Student: The target is a bacterial Fe-S metabolism associated domain-containing protein.

Target sequence: MSDIRNKMEELKNEFSIFDDPREKYIYLVDIAKKSPGVNPADQNDNNKVYGCTSQAWILCEEGSDKTYNFHTDSDAMIVKGLLFILQRLFNGHNKKEILSINGDNILKEIGLGDSISSQRTNGFGAAIHKIQNELVV

Starting nanobody: EVQLVESGGGLVQAGGSLRLSCAASGSISSALEVGWYRQAPGKQRVVVASILIDGTINYSNSVKGRFTISRDNAKNTVYLQMNSLKPEDTAVYYCWLSSGGPKDYWGQGTQVTVSS

Computed backbone of the complex, before any changes:
Amino acid sequence: MSDIRNKMEELKNEFSIFDDPREKYIYLVDIAKKSPGVNPADQNDNNKVYGCTSQAWILCEEGSDKTYNFHTDSDAMIVKGLLFILQRLFNGHNKKEILSINGDNILKEIGLGDSISSQRTNGFGAAIHKIQNELVV
Amino acid sequence: EVQLVESGGGLVQAGGSLRLSCAASGSISSALEVGWYRQAPGKQRVVVASILIDGTINYSNSVKGRFTISRDNAKNTVYLQMNSLKPEDTAVYYCWLSSGGPKDYWGQGTQVTVSS
Repeated sequence: MSDIRNKMEELKNEFSIFDDPREKYIYLVDIAKKSPGVNPADQNDNNKVYGCTSQAWILCEEGSDKTYNFHTDSDAMIVKGLLFILQRLFNGHNKKEILSINGDNILKEIGLGDSISSQRTNGFGAAIHKIQNELVV
Repeated sequence: EVQLVESGGGLVQAGGSLRLSCAASGSISSALEVGWYRQAPGKQRVVVASILIDGTINYSNSVKGRFTISRDNAKNTVYLQMNSLKPEDTAVYYCWLSSGGPKDYWGQGTQVTVSS
């Protein structure tokens, strides 16, 4: 279960370049701009993240090798960036690997824990909960 | 510590325009993000538009092309120009600011009602 944790350490190193929370925030915006989002047809109620103060979607696709690929989007730039980070962390992993991660700790472990408001972190938590609950079913 | 006061809400017919203003008690130039949320009856509060610290402007899909966000840093004021208003734009509109701390700042809200 170390590969997702390696990705988390890589993100921590990327954010550690910046001591200033404003620079971390700008980097997060740059991450968001790289996200391709999801097609409008996939922006539906089944893919919607509830409990978020913006419109947010997560599309989950299972590969033949039992790994998962997520596609994420939001109409709020910061949420889009956070969801793209989540997409980067989980894509290409199997159910056991993804479910082993404590979602409540992700932002802290990558160095964003104190840089993002509780309103945004609650929305991020809702997204992780949606992913992990769908995999249990 | 920052206080936000909205104004400019009211009743308007569909197709009409309103301009919302948000006066901040402190500087908005260093804010990570400033903008507008709205809450329609029975719905959760959702983002409408925002300006990020790097100058990037974000619009929700439902208002893109119709609404324009702007700011005047010298006056510590954020504006939302709302054109081509629709009944589904009816909501309480909240000014919002993030300074990078654990707490965001919110205004009291201003009612916008769009009649058909």

Tutor: Every structure and binding effect we discuss is a computed prediction rather than a measurement.

Student: Numbering each chain sequentially, is the binder mutant N58Y with P102I worth synthesizing for tighter binding?

Tutor: No, it is predicted to bind worse. The binder's Asn58, in CDR2, hydrogen-bonds to the backbone of target Asp75 and rests against Ala76 and Met77, whereas tyrosine finds no stable partner. In CDR3, Ile102 loses proline's backbone bond to target Ser118. The binder's Val47 also loses its backbone bond to target Thr53. Either mutation could be responsible.

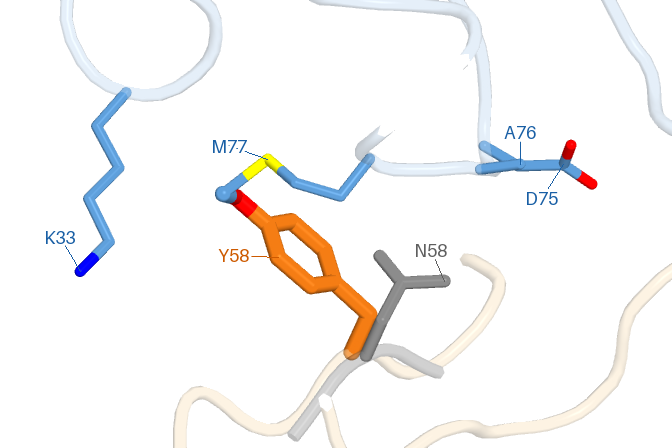
N58Y near target Asp75, Ala76 and Met77, with the old side chain gray, the new one orange and target residues blue. Here and below, any dashes link polar atoms that lie close in one sampled model; some don't hold up in repeat predictions, and the text doesn't count them.

Student: Give me a call on L32F with I53V: keep, cut, or indifferent?

Tutor: Indifferent; modelled binding is about flat, so the starting design remains the current lead. In CDR1, Phe32 retains leucine's contacts with target Arg22 and Tyr25 and adds Pro21. In CDR2, Val53 meets target Arg22 and Ile26 just as isoleucine does.

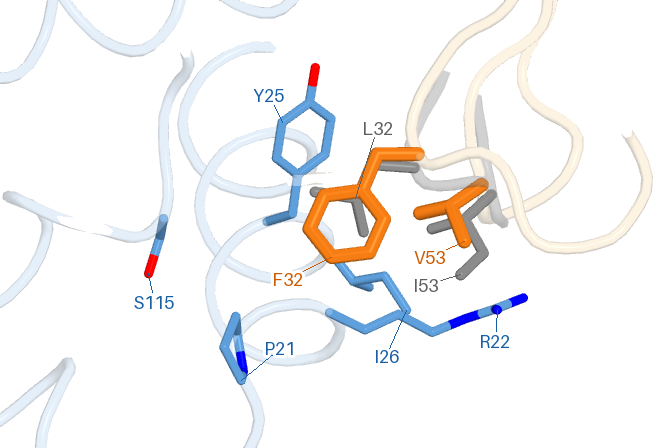
L32F and I53V beside target Pro21, Arg22, Tyr25 and Ile26.

Student: How would you describe the impact of N58R?

Tutor: Strongly negative, by prediction. The binder cannot be placed reliably, so there are no new contacts to read. Perhaps a long, positive side chain fits poorly where asparagine meets target Asp75, Ala76 and Met77.

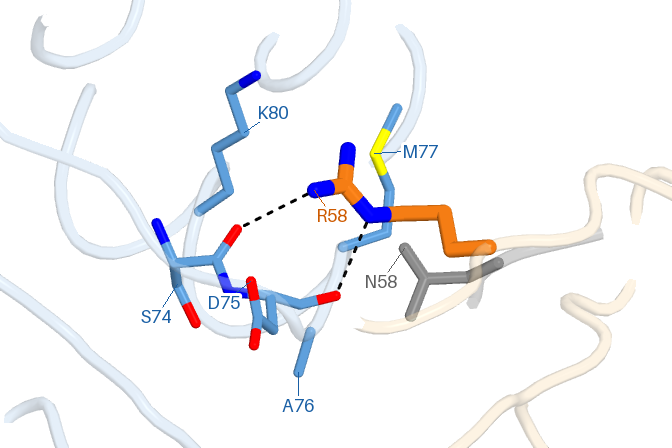
N58R near target Asp75, Ala76, Met77 and Lys80.

Student: Does E33Q with G101A weaken or strengthen the association?

Tutor: It is expected to weaken it greatly, and no dependable binding arrangement emerges. The binder's Glu33, in CDR1, hydrogen-bonds to target Tyr25 and forms a salt bridge with Arg120, while Gly101 in CDR3 only grazes target Ser117. Losing the charge is a plausible cause, though this pair cannot establish that.

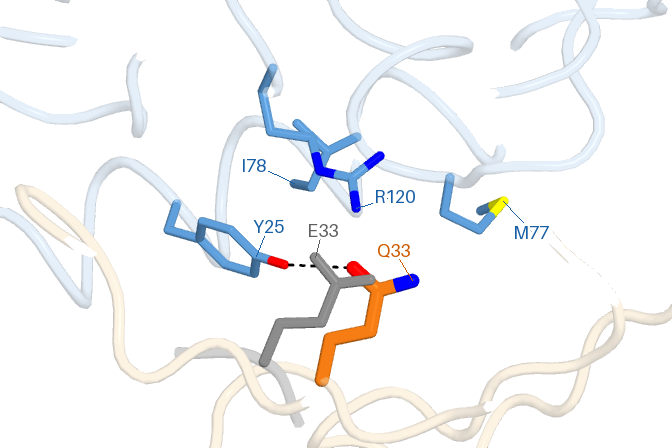
E33Q with target Tyr25, Met77, Ile78 and Arg120.

Student: What does G100L with D104E do to binding?

Tutor: It strengthens predicted binding, and this mutant becomes the current lead. Both positions lie in CDR3. Gly100 only brushes target Asp114 and Ser115, whereas leucine lies against Pro21 and Arg22. The binder's Asp104 hydrogen-bonds to target Ser117, while the longer glutamate reaches Ser118 and Gln119. Added nonpolar contact, longer polar reach or both may help.

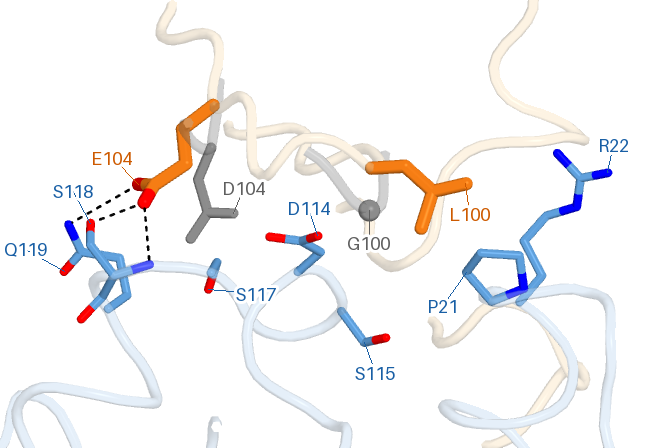
G100L and D104E with target Pro21, Arg22, Ser117, Ser118 and Gln119.

Student: Is I53W worth making?

Tutor: No, its computed binding is far worse. Ile53 sits against target Arg22, Tyr25 and Ile26, and tryptophan loses Tyr25. The binder's Glu33 also loses its bond to that tyrosine, and Leu52 parts from target Tyr25 and Val29. The bulky ring may push its neighbors off this helix.

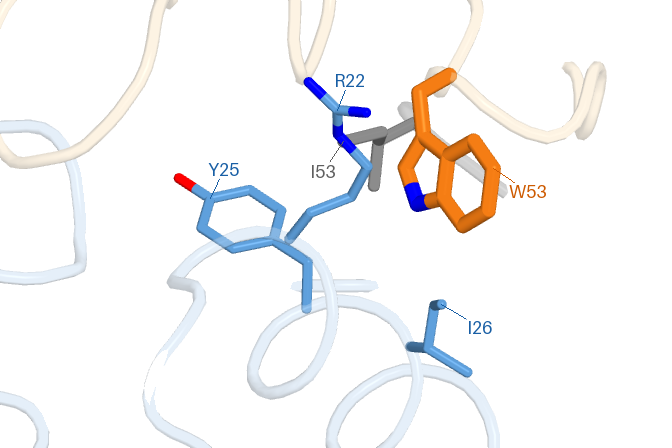
I53W beside target Arg22, Tyr25 and Ile26.

Student: What is your call on L32V with D54E?

Tutor: Cut; predicted binding worsens. Val32 still meets target Arg22 and Tyr25. In CDR2, Glu54 gains target Val29 and avoids the like charge of Asp30, but gives up aspartate's salt bridge to Lys33. The binder's Glu33, Leu52 and Ile53 also lose interactions with target Tyr25. The blame cannot be divided between the mutations.

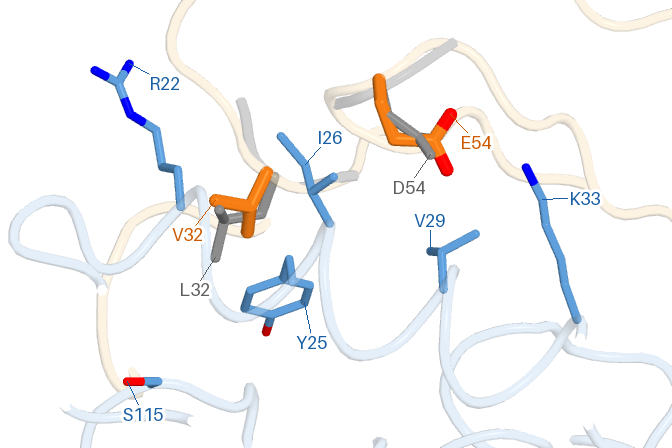
L32V and D54E with target Arg22, Tyr25, Ile26, Val29 and Lys33.

Student: What impact does L52F with E104Q have?

Tutor: A very negative one on modelled binding. Leu52, in CDR2, nestles among target Tyr25, Val29, Met77 and Ile78, and phenylalanine loses Tyr25. The binder's Gln104 drops glutamate's hydrogen bonds to target Ser118 and Gln119. Poor shape fit, lost charge or both could explain it.

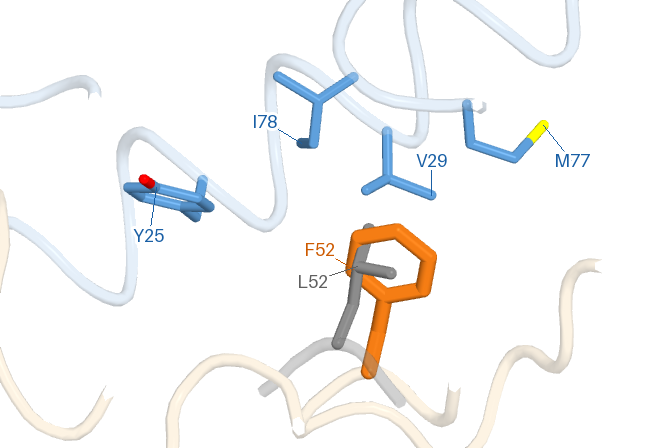
L52F among target Tyr25, Val29, Met77 and Ile78.

Student: Does S98M weaken or strengthen the association?

Tutor: It strengthens it in the predictions, so Met98 joins the current lead. In CDR3, Ser98 hardly reaches target Ser117, while methionine settles against Tyr25. A flexible nonpolar chain suits an aromatic ring, and that apparently outweighs the loss of the binder's Glu104 bonds to target Ser118 and its Ile53 contact with Tyr25.

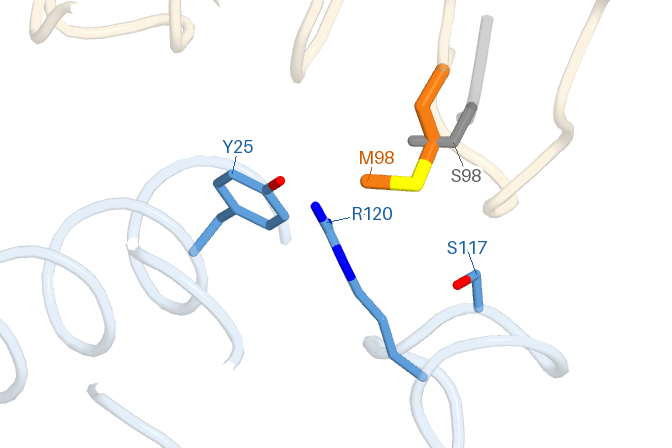
S98M with target Tyr25, Ser117 and Arg120.

Student: What does going back with E104D do?

Tutor: It weakens computed binding. Glu104 now only skims target Ser117 and Gln119, and aspartate restores a hydrogen bond to Ser117, so the local contacts don't explain the result. The cost may lie elsewhere, since the binder's framework Val47 loses target Thr53 and Ser54.

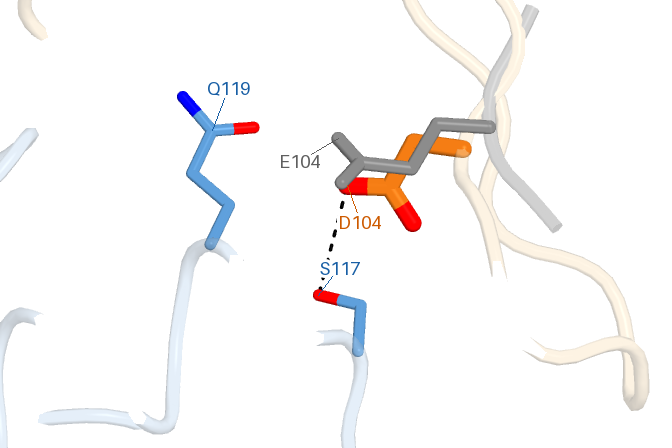
E104D beside target Ser117 and Gln119.

Student: Would E104R be worth synthesizing?

Tutor: No, it is predicted to bind far worse, with no trustworthy placement on the target. Although glutamate's contacts are light, reversing its charge near the target segment carrying Arg120 may cause repulsion.

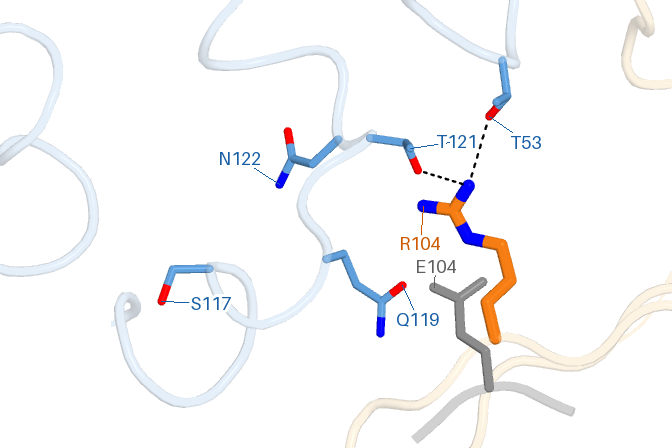
E104R near target Ser117, Gln119, Thr121 and Asn122.

Student: Keep, cut, or indifferent on E33L?

Tutor: Cut; expected binding falls sharply, and the geometry of the complex is uncertain. Leucine can supply neither glutamate's hydrogen bond to target Tyr25 nor its salt bridge to Arg120, which probably accounts for the loss.

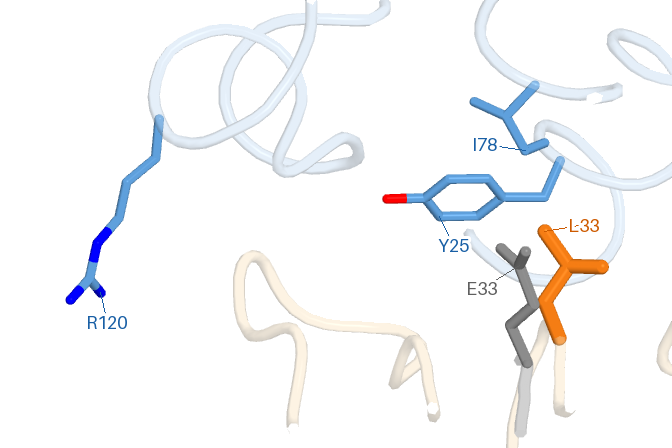
E33L with target Tyr25, Ile78 and Arg120.

Student: How would you describe the impact of E33Q alone?

Tutor: Strongly negative for predicted binding. The binder docks differently, with Gln33 against target Ala76 and Met77 instead of Tyr25 and Arg120. Glutamine has nearly glutamate's shape and can still hydrogen-bond, which points to the negative charge as the important feature.

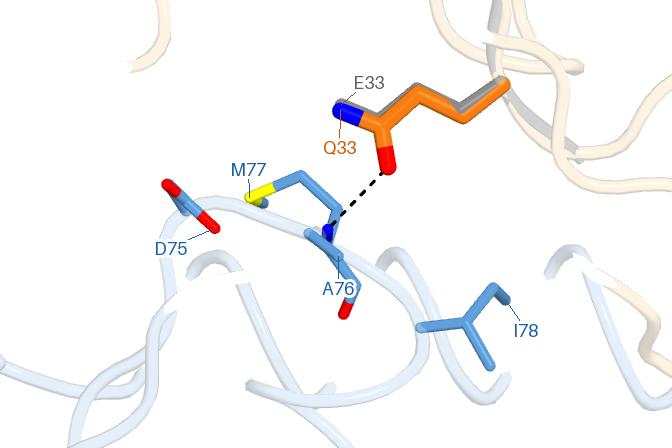
E33Q near target Ala76 and Met77, with the old binder laid onto the new pose.

Student: Does P102D with E104M weaken or strengthen the association?

Tutor: It weakens it greatly in the model. Pro102 lies along the target's Ser115 to Ser117 loop, whereas aspartate bonds to Ser117 and touches Ser118. The binder's Met104 trades glutamate's light contacts for a faint one with target Arg120. Framework Gln44 and Val47 also lose their bonds to the backbone of target Cys52 and Thr53. Losing proline's rigidity may contribute, but neither mutation is isolated.

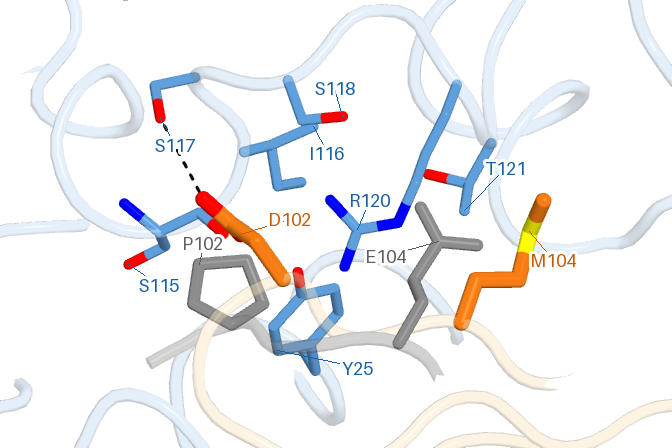
P102D and E104M with target Ser115, Ile116, Ser117, Ser118 and Arg120.

Student: What does N58D with E104D do to binding?

Tutor: It strengthens predicted binding, and both mutations enter the current lead. Asp58 keeps asparagine's contacts with target Ala76 and Met77, including a bond to the Met77 backbone, but drops the bond to Asp75. The binder's Asp104 bonds to target Ser117. Its Glu33 and Ile53 gain packing against target Tyr25, and its Tyr37 against Thr53. Because E104D alone is unfavorable in the same lead, N58D appears to supply the benefit, at least alongside Asp104, perhaps by subtly reseating the binder.

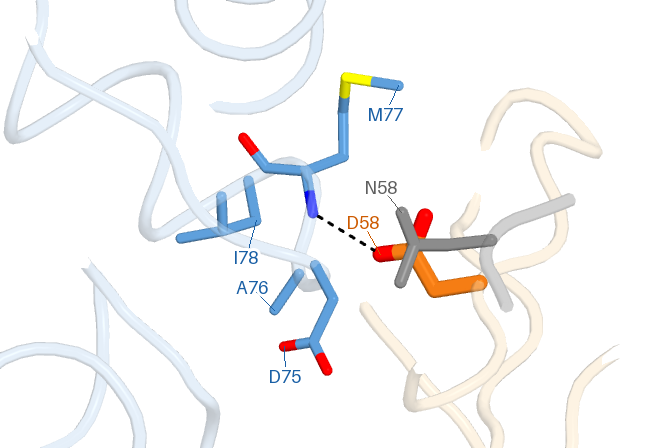
N58D beside target Asp75, Ala76, Met77 and Ile78.

Student: Which design is best overall?

Tutor: That last mutant, which is predicted to bind far better than the start and has a confidently modelled interface. It carries N58D, S98M and G100L, with position 104 back at its original aspartate.

Final sequence: EVQLVESGGGLVQAGGSLRLSCAASGSISSALEVGWYRQAPGKQRVVVASILIDGTIDYSNSVKGRFTISRDNAKNTVYLQMNSLKPEDTAVYYCWLMSLGPKDYWGQGTQVTVSS

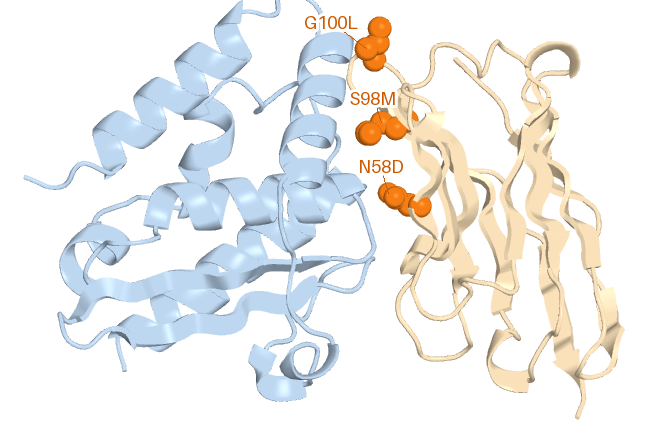
The whole final complex, with the target pale blue, the binder pale orange and side chains that differ from the start as orange spheres.

Student: So what does this target want from a binder?

Tutor: The predictions favor a negative charge at binder position 33, where glutamate links target Tyr25 and Arg120. Around it, they favor moderately sized nonpolar side chains: the binder's Leu32, Leu52, Ile53, Met98 and Leu100 cover the target helix bearing Arg22 and Tyr25.

Short acidic residues suit the binder's other sites, with Asp54 facing target Lys33, Asp58 at Met77 and Asp104 at Ser117. Position 104 needs care, since glutamate is preferred there in the Met98 design that still has Asn58. The favored design also keeps its Pro102 along the target's Ser117 loop, and its framework Gln44 and Val47 bonded to target Cys52 and Thr53.

The predictions argue against neutralizing Glu33, placing tryptophan at 53, or placing arginine at 58 or 104. Aromatics at 52 or 58, neutral residues at 104 and replacements for Pro102 also look risky, though that evidence comes only from paired mutations.